# Shaping a minibinder against the DgcS GGDEF domain

A surface that mixes hydrophobic side chains, charges and exposed backbone poses a chemical problem: a binder must cover the nonpolar parts while compensating any polar group that it strips of water. Here that surface belongs to the GGDEF domain of the diguanylate cyclase DgcS from Shewanella oneidensis. All structures and binding effects below come from calculation rather than experiment.

Target sequence: GSVSLIVLDLDNFKKLNDKYGHKCGDYILKEFGDIIRSSIRSTDQAFRIGGDEFVVIVQGNIHAAGLLCERIVSATNTHASFHQFGVSCSLGAAEASETMEAEQLYEQADKTLYQAKASGRNCYKLSPT

Starting binder: PSEEYRELMREIRKVANEFSETSPAGDKELHRLGRKIFRLFLALLMLGGKSKEIMRKIRELMEEIEKAVEERR

Structure prediction before any mutation:
């Protein structure tokens, strides 16, 4: 079976903390974590790896990762608190190849996340297979 | 996958959820632990879930994470 990785980041999180305080930022992080947990399947695993950075390991191909990305972006866009505080997320996904090591997969997904942010944020991008 | 792997998956899910619920943005130690377990688990899956050495390391790390989470309660 294929393995894919999604790297997720909250857009404008520093501005959120600057404007509304760190308690609001921590609240949004908790809500974001809840969205991720409610979106993944039993075979997926989510981890928090930084202040506003999360990852999801998907046991599936890039298409399966893309469906999950779509669910998460949609959930954040319909979330009342994300709307109230002007917060969104950006995601980058990549699928492992047989010759790829774990660090290379992470780097590819992270590069793809950067492309999502550069293209306007509040979206996801999938690395070519 | 083996029953050992399936049990590990359930344990990781529980620890990761508790970890996410207790981790403020500024808690660098929890984030460091999160990066470590993420990297180990990703490596395990890319090896087909078959490395007993990596599974042992993950279990040791989960004990460390559980202590860190408990200390913050």
């Amino acid at each position: 079976g294929s393995v894919s990785l999604i790297v997720l980041d909250l857009d404008n999180f520093k501005k959120l903390n600057d404007k509304y305080g760190h308690k609001c930022g921590d609240y949004i992080l908790k809500e974001f974590g809840d969205i991720i947990r409610s979106s993944i399947r039993s075979t997926d695993q989510a981890f928090r790896i930084g202040g506003d950075e999360f990852v999801v390991i998907v046991q599936g191909n890039i298409h399966a990762a893309g469906l999950l990305c779509e669910r998460i972006v949609s959930a954040t866009n319909t979330h009342a608190s994300f709307h109230q505080f002007g917060v969104s997320c950006s995601l980058g996904a990549a699928e492992a190849s047989e010759t790829m090591e774990a660090e290379q997969l992470y780097e590819q997904a992270d590069k793809t996340l950067y492309q999502a942010k550069a293209s306007g944020r509040n979206c996801y991008k999938l690395s070519p297979t | 996958p083996s029953e050992e792997y399936r049990e590990l998956m359930r344990e990781i899910r529980k620890v990761a959820n508790e970890f996410s619920e207790t981790s403020p943005a500024g808690d660098k130690e929890l984030h460091r632990l999160g990066r470590k377990i993420f990297r180990l688990f990703l490596a395990l899956l890319m090896l087909g879930g078959k490395s007993k050495e990596i599974m042992r390391k993950i279990r040791e790390l989960m004990e460390e994470i559980e202590k860190a989470v408990e200390e913050r309660r």

The 73-residue binder meets the target with two helices and their connecting loop. Each step modifies the incumbent, the best design so far.

## Step 1: R13Y

R13Y is predicted to be harmful, and the starting design stays. Binder Arg13, in helix 1, hydrogen-bonds to target Gln45 and the backbone of target Arg41, Ser42 and Asp44. Tyrosine finds no stable contact, probably because its rigid ring cannot offer this loop a flexible, positively charged donor.

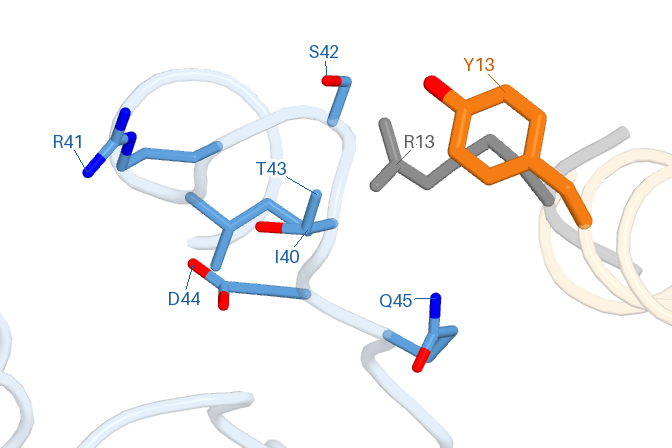
R13Y beside target residues Ile40 to Gln45, with the old side chain gray, the new one orange and the target blue. In every panel, a dashed line is a polar contact in that particular model; the text counts only contacts that most of the models share.

## Step 2: M9W+H31L+I37L+F38R

With M9W+H31L+I37L+F38R, the modelled interface deteriorates severely, and the set is rejected. Binder Phe38, in helix 2, originally rests against target Leu5, Phe47, Ile49, Val55, Ile57 and Tyr106. Placing a charge in this hydrophobic patch is a plausible cause, but the substitutions come together and the variant cannot be positioned reliably.

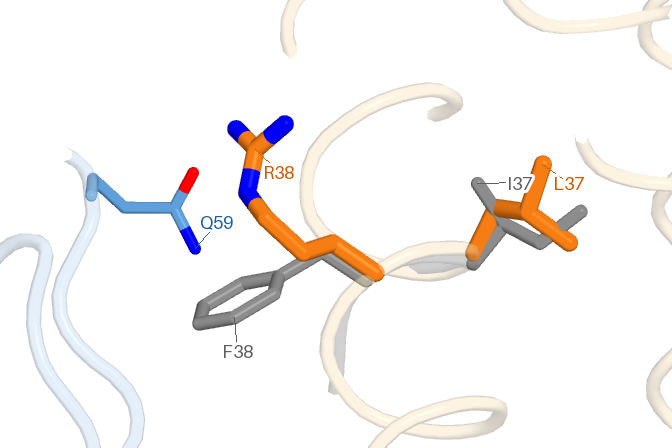
F38R and I37L with target Gln59, the old binder superimposed on the new pose.

## Step 3: S20R

S20R is predicted to be harmless but offers no advantage, so serine stays. Binder Ser20 hydrogen-bonds to target Arg37, whereas arginine reaches the target's Ala46 backbone and Phe54. A salt bridge appears elsewhere as hydrogen bonds to target Gln45 and Gln59 disappear, suggesting an even trade.

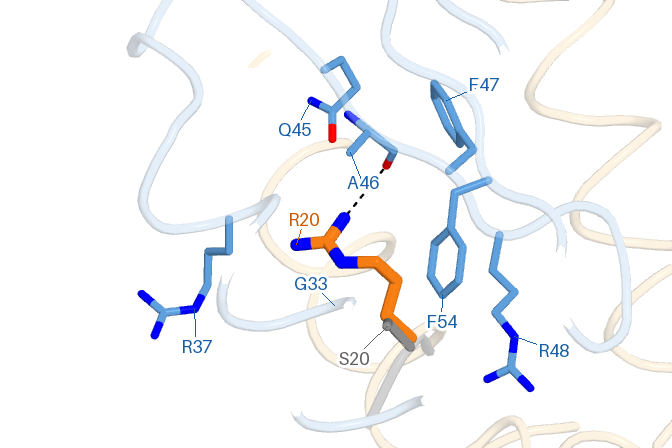
S20R with target Arg37, Ala46 and Phe54.

## Step 4: H31L

Predicted binding hardly changes with H31L, which is not kept. Binder His31, in helix 2, touches target Gly50. Leucine also reaches target Arg48, but binder Phe19 loses contact with that residue, perhaps cancelling the gain.

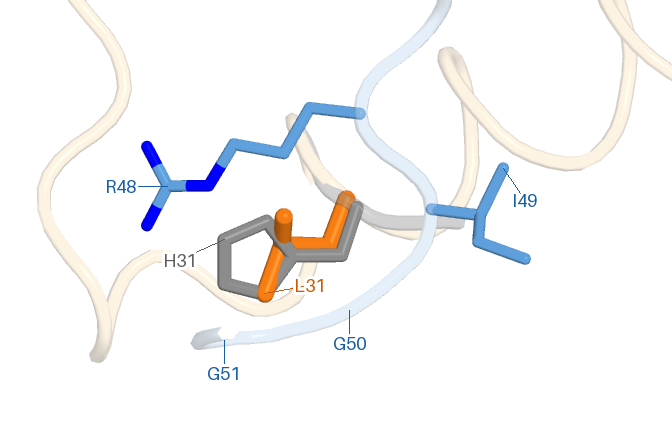
H31L beside target residues Arg48 to Gly51.

## Step 5: R13T+S20D+P24F+R35L

The R13T+S20D+P24F+R35L variant is expected to be a weaker binder and is discarded. Binder Thr13 and Leu35 lose the arginines' hydrogen bonds to target backbone, Asp20 trades target Arg37 for a salt bridge with Lys30, and binder Phe24 finds no lasting partner. The lost backbone bonds may explain the decline, although no substitution is isolated.

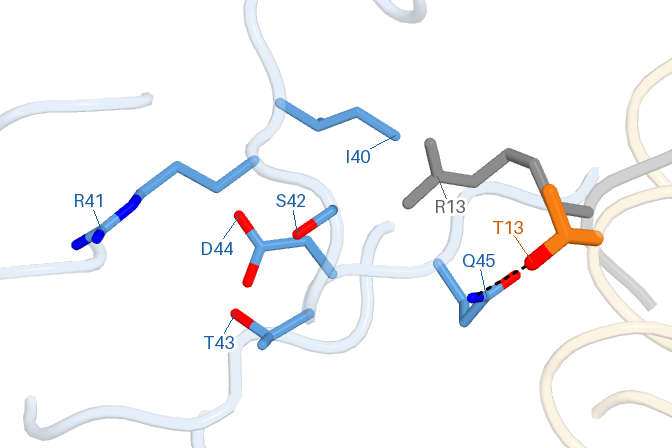
R13T beside target residues Ile40 to Gln45.

## Step 6: I12N

I12N is predicted to boost binding and joins the incumbent. Binder Ile12, in helix 1, lies against target Gln45 and Phe47. Asparagine keeps the ring contact and hydrogen-bonds to Gln45, taking over from binder Arg13, while binder Asn17 gains a bond to target Arg37. In this setting, a small amide seems to suit the hydrophobic patch's polar edge.

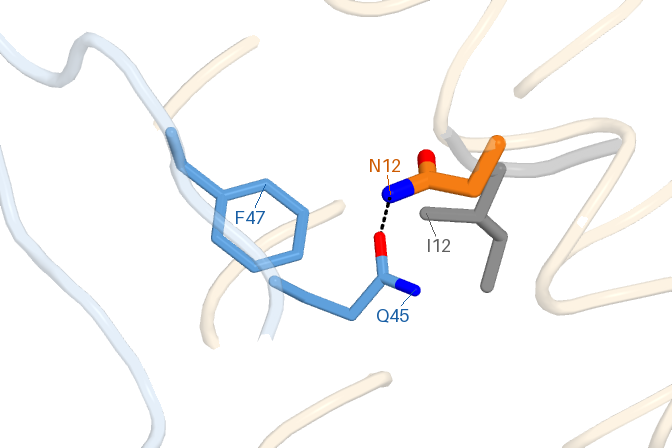
I12N with target Gln45 and Phe47.

## Step 7: N17E

N17E is neutral by the score, and the incumbent stands. Binder Asn17 both leans on and hydrogen-bonds to target Arg37. Glutamate only grazes that residue: placing opposite charges near each other does not guarantee a salt bridge.

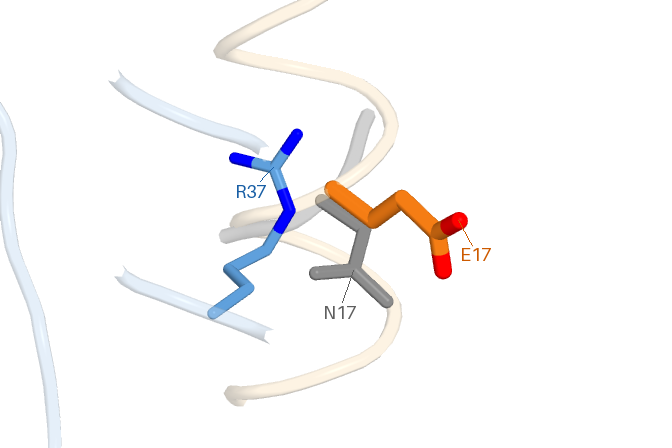
N17E beside target Arg37.

## Step 8: N12Y+G34D+R35Y+F38Y

Together, N12Y+G34D+R35Y+F38Y are predicted to diminish binding and are dropped. Binder Tyr12 loses the hydrogen bond to target Gln45, Tyr35 loses that to the target's Ile49 backbone, and Tyr38 no longer touches target Tyr106. Binder Asp34 adds contacts with target Phe47 and Arg48, apparently without compensating. The blame cannot be apportioned.

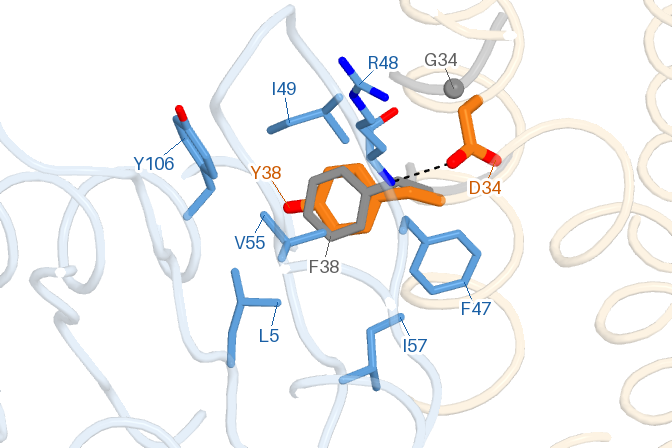
F38Y and G34D with target Phe47, Arg48, Ile49 and Tyr106.

## Step 9: A25S

A25S is slightly inferior by the score, so alanine remains in the binder's loop. Both residues touch target Phe13 and bond through their backbone to target Asp26; serine also meets target Gly51. These local contacts do not explain the decline, though some hydrogen bonds lapse elsewhere.

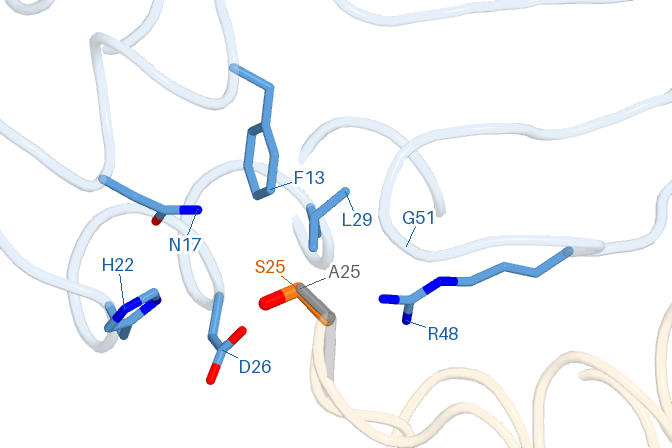
A25S with target Phe13, Asp26 and Gly51.

## Step 10: F19Q

With F19Q, the modelled interface improves, and the substitution is carried forward. Binder Phe19, in helix 1, simply rests against target Arg48. Glutamine hydrogen-bonds to that residue's backbone, and the backbone of binder Ser20 now bonds to Arg48 too. An amide probably satisfies polar groups here that a phenyl ring cannot.

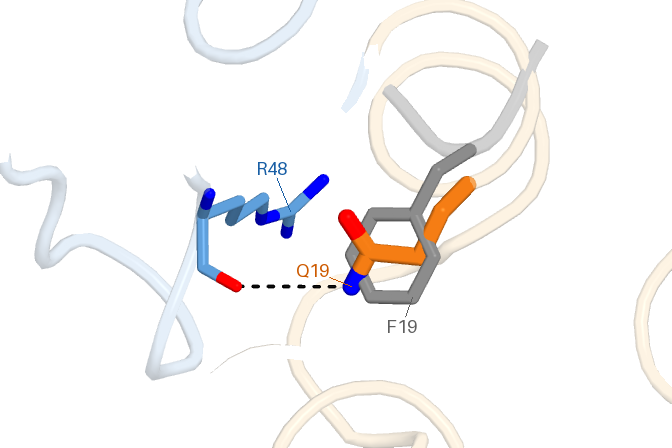
F19Q beside target Arg48.

## Step 11: S20R+S23A+I37L+R39F

S20R+S23A+I37L+R39F is predicted to be harmful and is set aside. Binder Ala23 and Leu37 preserve their predecessors' contacts, and Phe39 gains target Ala102, Glu103 and Tyr106. Binder Arg20 pairs with target Asp34 but approaches the positive target Arg37, which loses its contact with binder Asn17. Repulsion may contribute, yet S20R alone is neutral in step 3, so the cause remains uncertain.

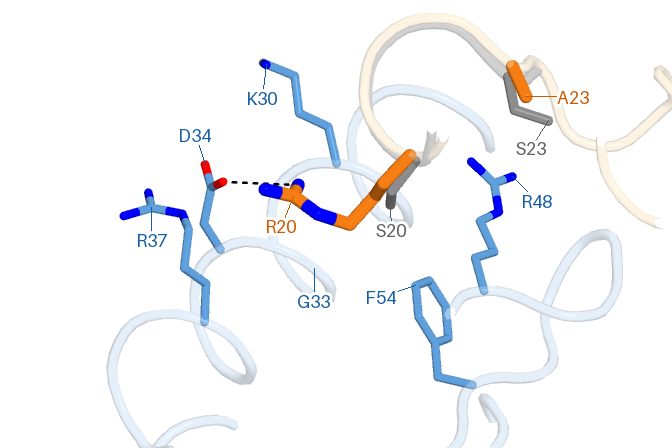
S20R and S23A with target Asp34, Arg37, Arg48 and Phe54.

## Step 12: S23A+P24K+F41S+L45I

The S23A+P24K+F41S+L45I variant is slightly superior by the score and becomes the incumbent. In the binder's loop, Ala23 keeps its backbone bond to target Arg48, and Lys24 settles against target Asp26, which proline only brushes. In helix 2, Ser41 still touches target Phe47, while Ile45 reaches target Val3 as well as Ile57. The added packing may outweigh the loosening of binder Asn12 from target Gln45 and Phe47, but no single substitution can be credited.

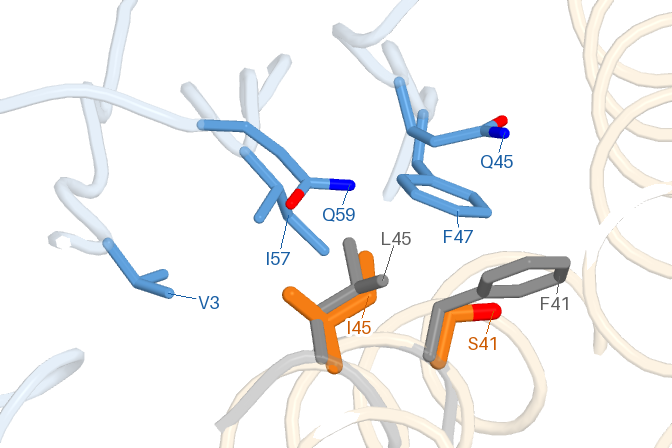
L45I and F41S with target Val3, Phe47 and Ile57.

## Step 13: N12V+S20R+A25E+R35K

N12V+S20R+A25E+R35K leaves predicted binding about level and is not adopted. Binder Glu25 adds hydrogen bonds to the target's Asn17 and His22, and binder Val12 meets target Phe47. Possibly offsetting these gains, binder Arg20 brings positive charge near target Arg37, and Lys35 lacks the bond to the target's Ile49 backbone.

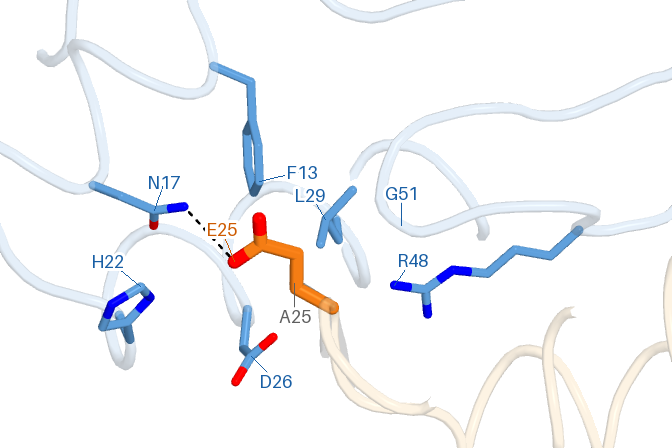
A25E with target Phe13, Asn17, His22 and Asp26.

## Step 14: R35K

R35K alone is predicted to be harmless, though it does not displace the incumbent. Lysine retains packing against target Ile49 without arginine's backbone bond, while binder His31 gains a bond to the target's Gly51 backbone. The Ile49 bond therefore seems dispensable, at least when a long, positive side chain remains.

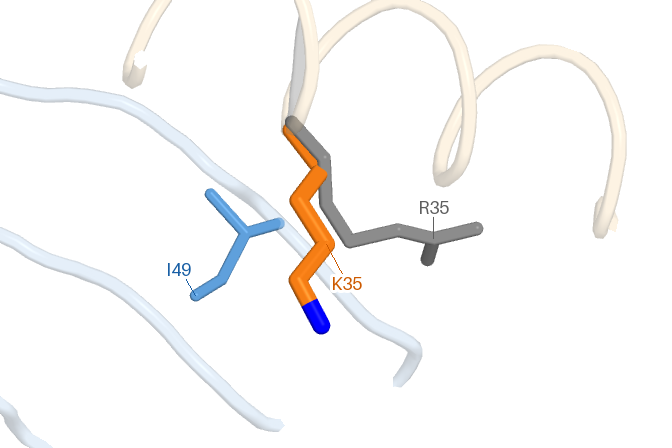
R35K beside target Ile49.

## Step 15: R13K+E21G+K24P+H31F

After R13K+E21G+K24P+H31F, the modelled interface is about as good as before, and the incumbent stays. Binder Lys13 preserves the bonds to the backbone of target Arg41, Ser42 and Asp44, suggesting that another flexible cation can serve. Binder Phe31 spreads across target Arg48 to Gly51, but Gly21 forfeits a salt bridge to target Arg37, and Pro24 eases away from target Asp26.

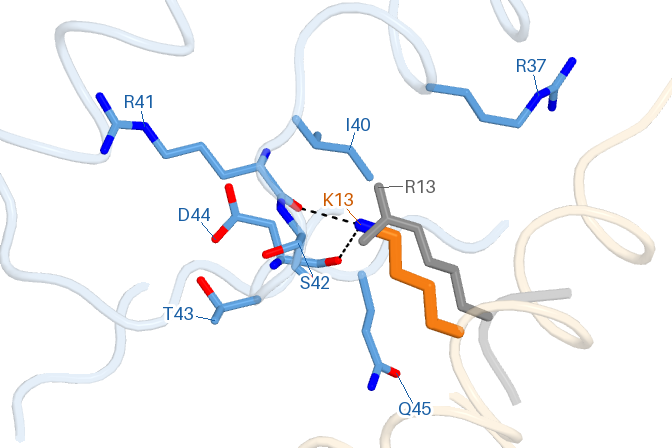
R13K with target Arg41, Ser42 and Asp44.

## Step 16: M9W+N12V+R13K+H31N

The M9W+N12V+R13K+H31N variant is expected to bind about as well as the incumbent, which is retained. Binder Lys13 again holds the target loop, Trp9 bonds to the target's Thr43 backbone, Val12 touches target Gln45 and Phe47, and Asn31 stays against target Gly50. Binder Gln19 loses its bond to target Arg48, perhaps balancing the additions.

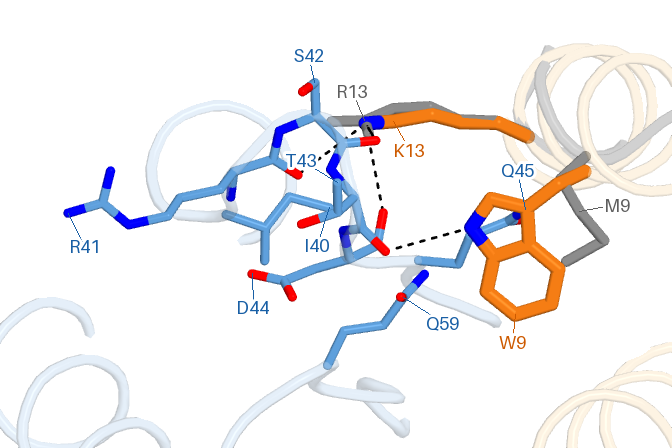
R13K and M9W with target residues Ile40 to Gln45, and Gln59.

## What this target wants from a binder

The best design overall carries I12N+F19Q+S23A+P24K+F41S+L45I and is expected to be a much stronger binder than the start.

Final sequence: PSEEYRELMRENRKVANEQSETAKAGDKELHRLGRKIFRLSLALIMLGGKSKEIMRKIRELMEEIEKAVEERR

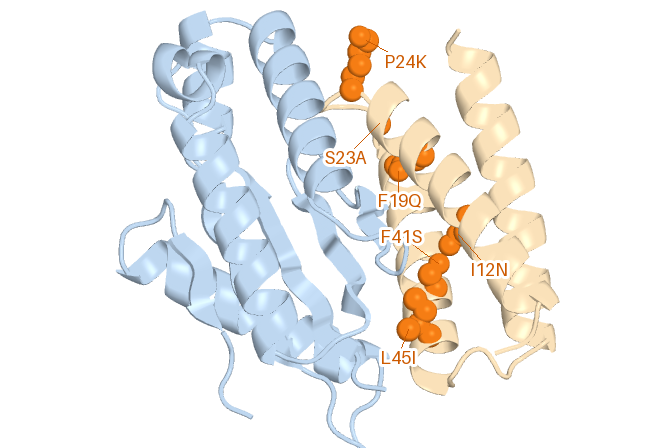
The final complex, with the target pale blue, the binder pale orange and side chains that differ from the start as orange spheres.

The predictions favor a hydrophobic face on binder helix 2, where Ile37, Phe38, Leu42, Ile45 and Met46 cover the patch around target Phe47, Ile57 and Leu105. Charge or added polarity at binder position 38 looks risky, although that evidence comes only from combined substitutions.

On binder helix 1, they favor hydrogen bonding. Position 13 suits a long cation that reaches the target's loop backbone: arginine or, in the combinations tried, lysine. Glutamine is preferred to phenylalanine at 19, and asparagine to isoleucine at 12, though Asn12 makes little contact in the final model and valine is tolerated in combinations. Binder Asn17, Ser20 and Glu21 engage target Arg37, while the binder's loop backbone bonds to target Arg48 and Asp26.

The predictions argue against tyrosine at binder position 13 and, mildly, serine at 25. Extra contacts from larger residues at 20 or 31 bring no predicted benefit on their own.